User: The target is an ABC transporter substrate-binding protein from Pseudomonas.

Target sequence: MAQSPNPFHIAAGDHSVPHPCCSQAFEIASAHLPEEDWEELQALVETADTALLQFECFTLPESDAIGFKLLSRPWTDQHLRQYWGYDLSTLQALQAAEGFSEETIRILTLAAQADVRFLVIDPNSNVLDGLPLFDC

Starting minibinder: SRRRFDERITAAELREAVAAAQREYPDAEITVGFVGLKDLGPDNFLVDVDVDDRGRLRSALYVMSVEDAAKFGVPPDATWVYRTAEELDNN

Co-folded model of the target and the binder:
């Protein structure tokens, strides 16, 4: 099957250019995760050990949002092997072993492959075209 | 390990944090980002101190008022501004 375009590519459009050494931050709706995955993620942000997962997760003051800083980008086999000695499937297995859901890992991977540095998932944020939507 | 992020930083503290990071990682590229997020409101930036040691990124994240960020030449309505450690010192 043909692969769909990565939805995070909108950062490279003709109308905006991020700073040359930086990626654009994205703020997207929590509806892009199943309700159960979103609830689990909110619990995970308090307890997960992300030291080897190539992201940090955090909460923001006075918000239900969960933020991610994506590290060691892009998450390609070539880049991960060069700097960490493993491939993308190994990284994703480490993330799953810490308890991150398949849908969460998929979104983080798409963002990190598009060189997104900060991803914020928020119930009150906008839908990003090209990501699945899940009814709560 | 990660924590709920609510640590605030002043302009003077940021200059010292960058200097300390450069002493710990003398060969690393240090950059500082000022990122506008809706969830932080219009008066604050997320401040991202990146230490890029040959592709092994370490980071520290803070919250800074737009007033303190202005001391580095960052406009209050900016959404995305990154500076090298050298550029930060020149403002």
């Amino acid at each position: 099957m043909a692969q769909s375009p990565n939805p995070f590519h909108i950062a490279a459009g003709d109308h905006s250019v991020p700073h040359p050494c930086c990626s654009q931050a994205f703020e997207i709706a929590s509806a892009h995760l199943p309700e159960e995955d979103w609830e689990e993620l909110q619990a995970l942000v308090e307890t997960a050990d992300t030291a080897l997962l190539q992201f940090e997760c955090f909460t923001l003051p006075e918000s239900d949002a969960i933020g991610f800083k994506l590290l060691s980008r892009p998450w390609t086999d070539q880049h991960l092997r060069q700097y960490w000695g493993y491939d993308l499937s190994t990284l994703q297995a480490l993330q799953a072993a810490e308890g991150f859901s398949e849908e969460t890992i998929r979104i983080l991977t798409l963002a990190a492959q598009a060189d997104v540095r900060f991803l914020v998932i928020d119930p009150n944020s906008n839908v990003l075209d090209g990501l699945p939507l899940f009814d709560c | 390990s990660r924590r709920r992020f609510d640590e605030r930083i002043t302009a003077a503290e940021l200059r010292e944090a960058v200097a300390a990071a450069q002493r710990e990682y003398p060969d690393a590229e240090i950059t500082v980002g000022f990122v506008g997020l809706k969830d932080l409101g219009p008066d604050n930036f997320l401040v991202d101190v990146d230490v890029d040691d040959r592709g092994r990124l370490r980071s520290a994240l803070y919250v800074m008022s737009v007033e303190d960020a202005a001391k580095f030449g960052v406009p209050p309505d900016a959404t995305w501004v990154y500076r090298t450690a050298e550029e930060l010192d020149n403002n």

All structures and outcomes discussed here are computed predictions, unverified by experiment.

Is the Y82E mutant a poorer binder than the starting sequence?

Model: No, it is predicted to be equivalent. In the binder's fourth strand, Tyr82 hydrogen-bonds to and rests against target Arg117. Glutamate forms a salt bridge there instead, apparently an even trade. The start remains the parent sequence.

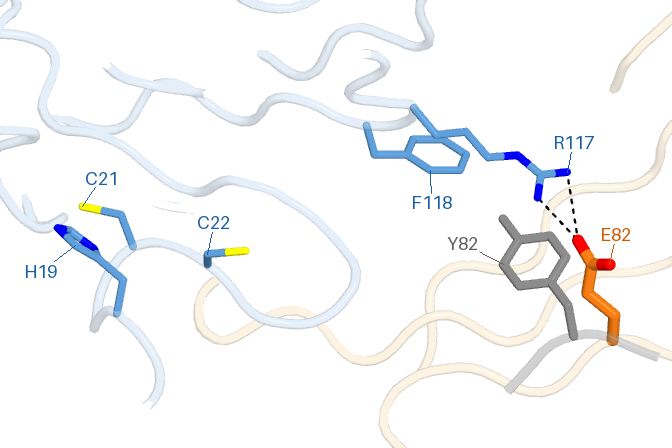
Y82E near target Arg117 and Phe118, with the old side chain gray, the new one orange and target residues blue. Here and below, any dashes link polar atoms that lie close in one sampled model; some don't hold up in repeat predictions, and the text doesn't count them.

User: How does R54K alter recognition of the target?

Model: Predicted recognition is essentially unchanged. Neither side chain makes lasting target contact from this loop, and the swap is not kept.

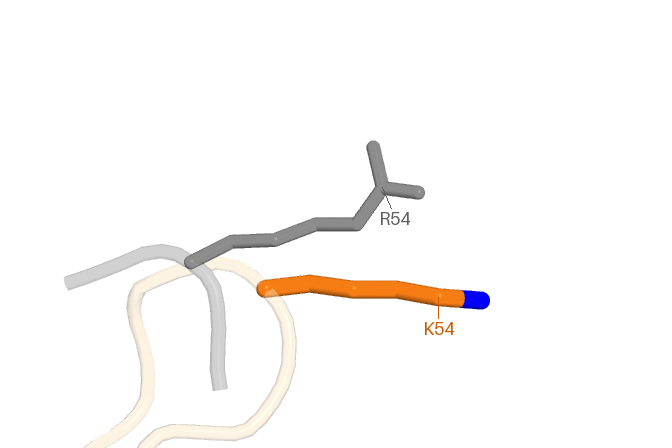
R54K, with the old binder overlaid on the new pose and no target residue near enough to draw.

User: If K38H were the only difference from the parent sequence, would binding remain the same?

Model: No, it is expected to decrease. Binder loop residue Lys38 lies against target Glu27 and hydrogen-bonds to it through the backbone. Losing positive charge beside that acid may hurt, but the mutant has no reliable pose to check.

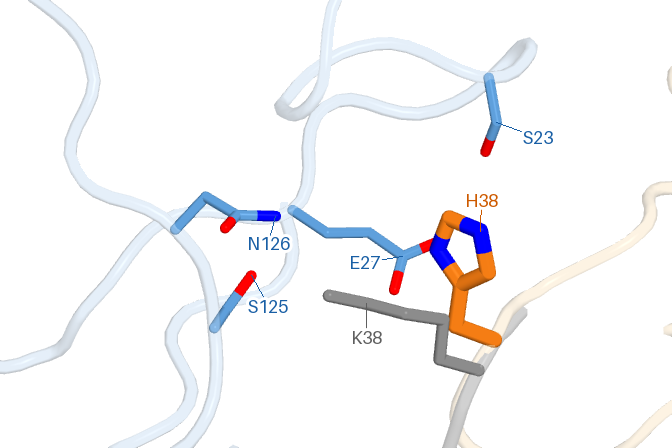
K38H near target Ser23, Glu27 and Asn126.

User: If the parent sequence acquires D6P, which way does binding move?

Model: Upward, the predictions say. Binder Asp6 only grazes target Pro61, whereas proline sits against target Phe58. The pose shifts, and binder Arg4 reaches target Val45, Phe58 and the Ala48 backbone. Proline may stiffen this loop while offering the aromatic ring a nonpolar surface. D6P is carried forward.

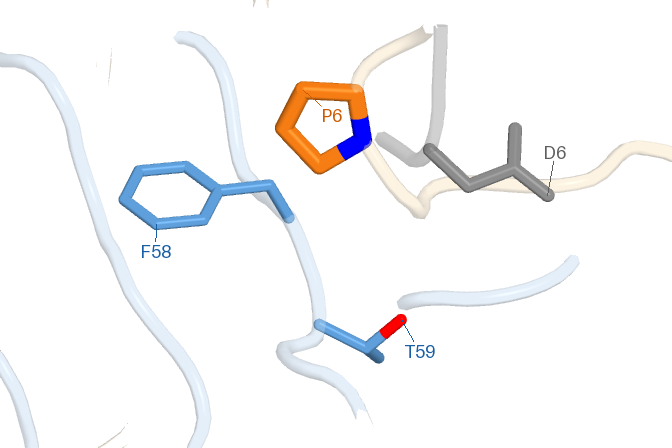
D6P near target Phe58 and Thr59, with the old binder overlaid on the new pose.

User: Is the mutant with R4L and L46Y a poorer binder than the parent sequence?

Model: Yes, it is predicted to be far poorer. Leucine cannot replace the side-chain hydrogen bonds from binder Arg4 to the backbone of target Val45 and Ala48. In the second strand, tyrosine may crowd the spot where binder Leu46 meets target Phe118. No dependable pose emerges, and neither swap can be blamed alone.

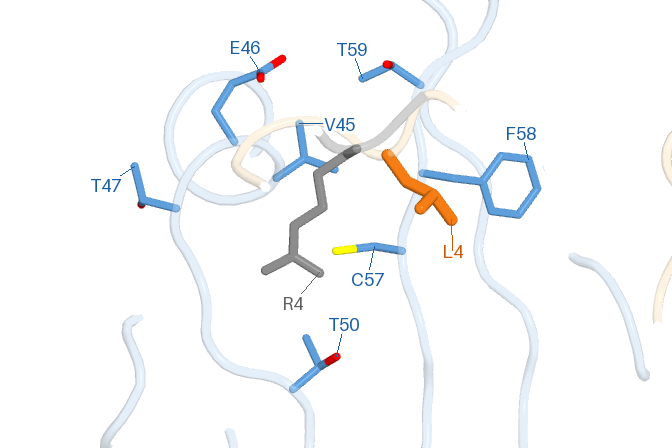
R4L overlaid on the parent pose, near target Val45, Phe58 and Thr59.

User: How does L37R alter recognition?

Model: Modelled recognition worsens sharply. Binder loop residue Leu37 only brushes target Ala25, Glu27 and Leu60, and the mutant cannot be placed reliably, so contacts explain little. Perhaps a long, charged side chain fits badly in this partly nonpolar patch.

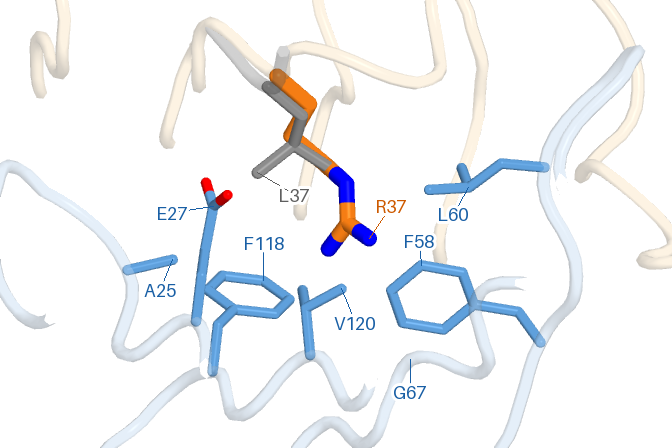
L37R overlaid on the parent pose, near target Glu27, Leu60 and Val120.

User: If R2F and R3N were the only differences, would binding remain the same?

Model: No, it is predicted to increase. In the binder's opening loop, Arg2 skims target Glu46 and Arg3 has no steady partner; Phe2 and Asn3 just reach target Glu56 and Phe58, respectively. The benefit may lie elsewhere: binder Asp39 gains contact with target Glu27 and Asp122, and binder Val63 with target Pro61, although binder Arg4 leaves target Phe58. Both swaps are kept.

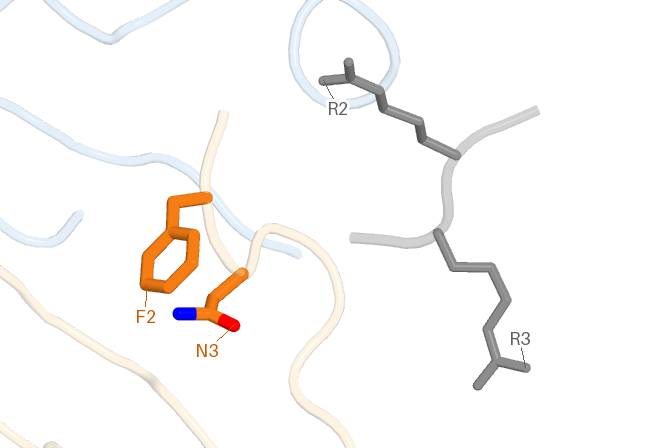
R2F and R3N, with the old binder overlaid on the new pose and no target residue near enough to draw.

User: Suppose the parent sequence acquires D39A and Y82E. Where does binding go?

Model: Upward, most likely, in the model. Binder Ala39 keeps the backbone hydrogen bond to target Glu27 while removing a negative charge beside target Glu27 and Asp122. Binder Glu82 again forms a salt bridge with target Arg117. Since Y82E alone is neutral in the starting sequence, relieved repulsion is the likelier cause. Both swaps join the parent sequence.

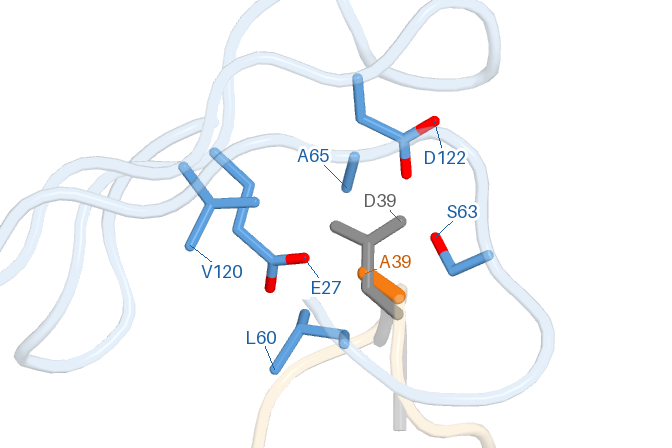
D39A near target Glu27, Ala65 and Asp122.

User: Is the mutant with A39S and D48N a poorer binder?

Model: No, it is predicted to be better. Binder Ser39 adds hydrogen bonds to target Glu27 and Asp122, as a neutral hydroxyl can without repelling them. In the binder's second strand, Asn48 trades a salt bridge with target Lys69 for a hydrogen bond and stays against target Phe118. Binder Asp50 also gains a salt bridge to target Arg117. Both swaps are carried forward, their separate contributions unknown.

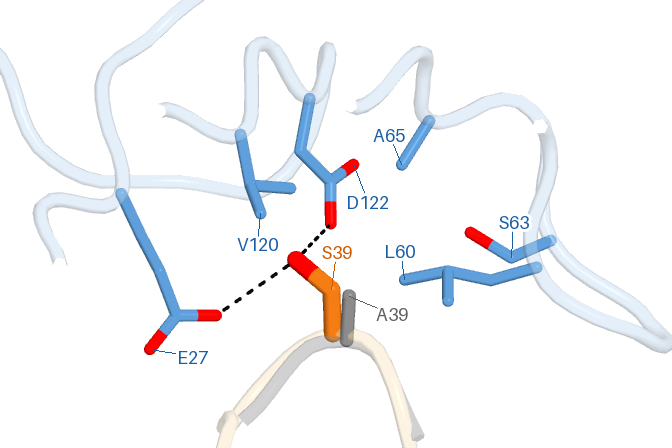
A39S near target Glu27 and Asp122.

User: How does W80F alter recognition?

Model: Computed recognition stays about the same. Binder Trp80, in the fourth strand, covers target Cys22, Ser23, Ala25, Arg117 and Phe118. Phenylalanine retains only Ser23 and Phe118 as partners, suggesting that a smaller ring suffices. The parent sequence keeps tryptophan.

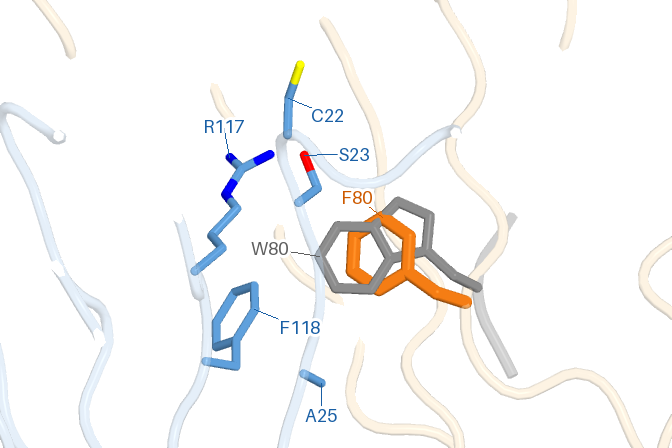
W80F near target Ser23, Arg117 and Phe118.

User: With R4K as the only difference, would binding remain the same?

Model: Yes, approximately, by prediction. Binder Lys4 loses arginine's contacts with target Thr50 and Cys57 but preserves the hydrogen bonds to the backbone of target Val45, Ala48 and Thr59. A long, positive hydrogen-bond donor seems to be enough. Arginine stays.

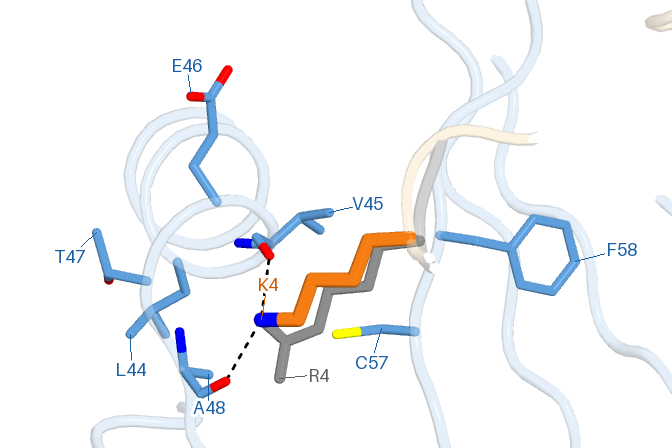
R4K near target Val45, Ala48 and Cys57.

User: Which direction would binding move with R4Y and V63I?

Model: Downward, by prediction. Binder Tyr4 keeps the backbone pairing with target Thr59 but loses the hydrogen bonds to target Val45, Ala48 and Thr50. Binder Ile63, in the third strand, meets target Pro61 just as valine does. That points toward R4Y without isolating it.

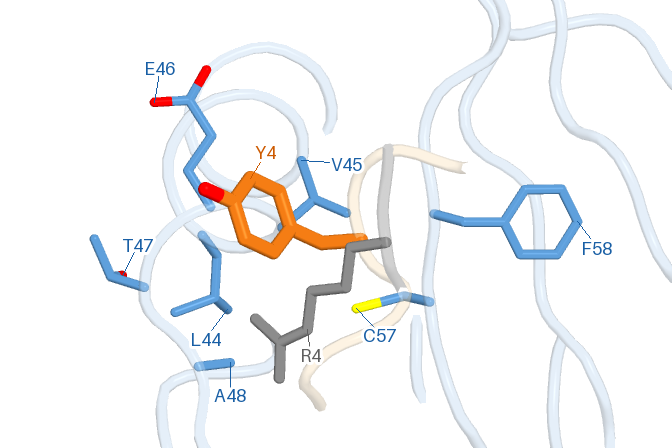
R4Y near target Val45, Ala48 and Cys57.

User: Is the mutant with R4E and L37K a poorer binder?

Model: Yes, predicted binding is much weaker. No trustworthy pose emerges, so explanations are tentative. R4E puts an acid where the binder donates hydrogen bonds to the target backbone, and L37K puts a charge where leucine lies against target Glu27 and Val120. Either could hurt.

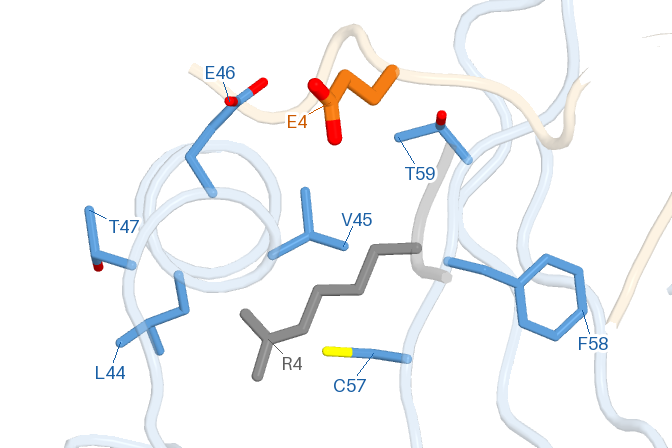
R4E overlaid on the parent pose, near target Val45, Glu46 and Thr59.

User: How do G36K and S39A alter recognition?

Model: Predicted recognition worsens. Binder Gly36 hardly reaches target Glu27, and lysine only grazes that residue and target Ser23. Binder Ala39 gives up serine's hydroxyl bonds to target Glu27 and Asp122, a plausible cost, though replacing glycine may also strain the loop.

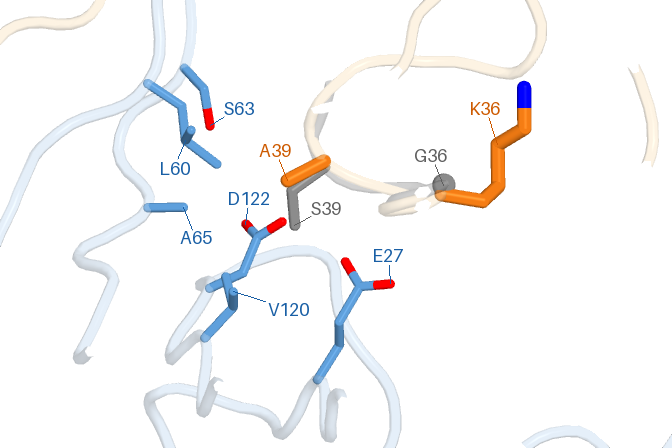
S39A and G36K, with target Glu27, Val120 and Asp122.

User: If P6Y and L46I were the only differences, would binding hold steady?

Model: No, it is expected to fall steeply. Binder Pro6 lightly touches target Phe58, Thr59 and Pro61, while tyrosine skims only Thr59. Binder Leu46 sits against target Phe58 and Phe118, whereas isoleucine meets target Leu60 instead. Binder Phe2 and Arg4 lose contacts too. A looser loop and poorer aromatic packing may both contribute.

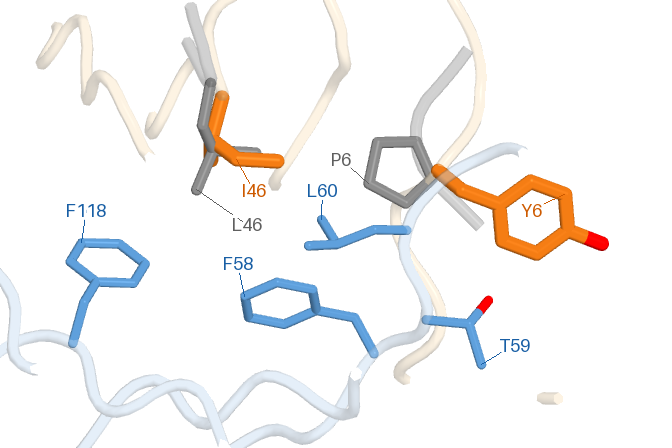
L46I and P6Y, with target Phe58, Thr59, Leu60 and Phe118.

User: If the parent sequence acquires R4M and F5M, which way does binding move?

Model: Downward, the model suggests. Binder Met4 keeps only the backbone pairing with target Thr59, since its side chain cannot donate hydrogen bonds. Binder Phe5 lies on target Glu46 and Thr59, while methionine moves to target Leu60 and Pro61. New contacts elsewhere apparently fail to compensate for the pair.

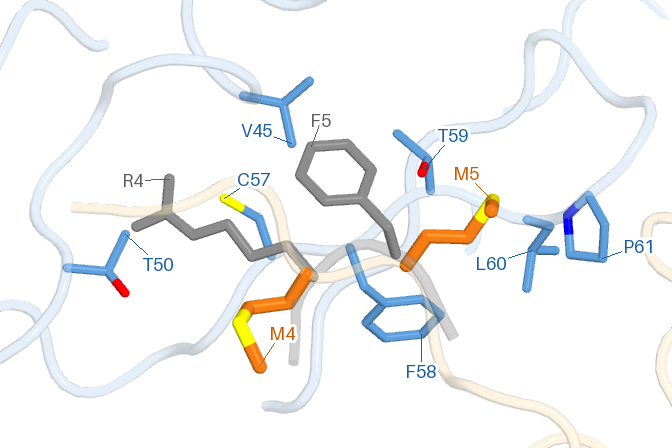
R4M and F5M near target Val45, Thr59, Leu60 and Pro61.

User: Is the mutant with F2Y and N48T a poorer binder?

Model: Yes, it is predicted to be poorer. In the parent sequence, binder Phe2 nestles against target Glu56, Phe58 and Lys69; tyrosine finds no steady contact. Binder Thr48 still meets target Phe118 but lacks asparagine's hydrogen bond to target Lys69. Either loss could matter.

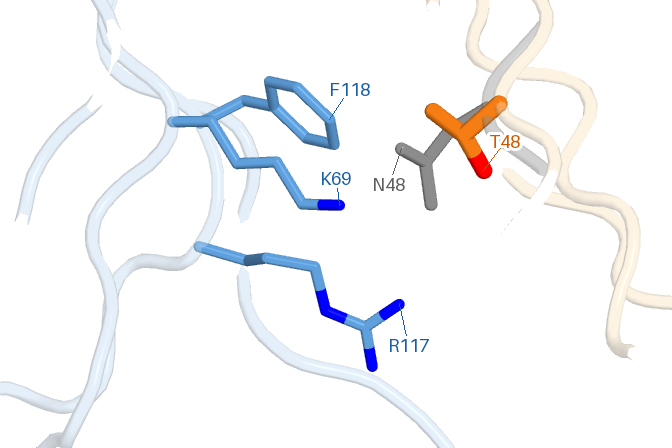
N48T near target Lys69, Arg117 and Phe118.

User: How do R4L and D50Y alter recognition?

Model: Modelled recognition worsens greatly. Binder Leu4 rests on target Val45 and Glu46 and stays paired with target Thr59, but lacks arginine's side-chain hydrogen bonds. In the second strand, binder Asp50 forms salt bridges with target Lys69 and Arg117, whereas tyrosine has no lasting partner. Losing polar anchors at both sites probably explains the drop.

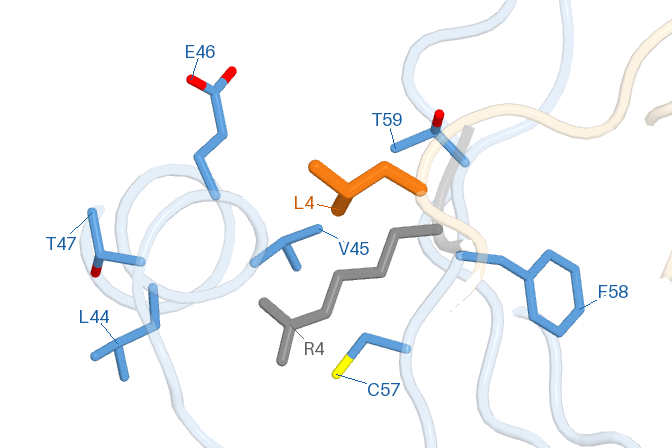
R4L near target Val45, Glu46 and Thr59.

User: Which sequence ranks best overall?

Model: The parent sequence carrying R2F, R3N, D6P, D39S, D48N and Y82E. It is predicted to bind far better than the start, with a confidently modelled interface.

Best sequence: SFNRFPERITAAELREAVAAAQREYPDAEITVGFVGLKSLGPDNFLVNVDVDDRGRLRSALYVMSVEDAAKFGVPPDATWVERTAEELDNN

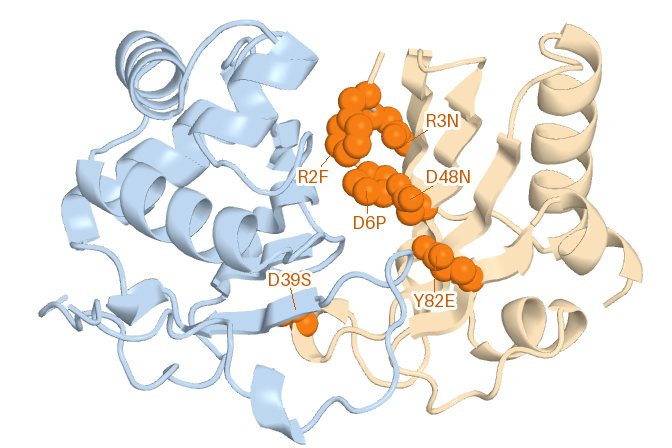
The whole final complex, with the target pale blue, the binder pale orange and side chains that differ from the start as orange spheres.

User: What does this target want from a binder?

Model: The predictions favor nonpolar cover for target Phe58 and Phe118, supplied between them by binder Phe2, Val35, Leu46, Leu61 and Trp80, where phenylalanine also serves. In the binder's opening loop, they favor proline at position 6 and arginine or lysine at position 4, donating hydrogen bonds to the target backbone.

Beside target Glu27 and Asp122, they favor a small, uncharged residue at binder position 39, with serine in the best design, and keeping binder Leu37 and Lys38. Target Lys69 and Arg117 are met by binder Asn48, Asp50 and Glu82, though tyrosine looks comparable at position 82.

On the binder, the predictions argue against arginine at 37, histidine at 38 and probably an acid at 39. Nonpolar, aromatic or acidic residues at position 4 also look best avoided, although each appears only alongside another swap.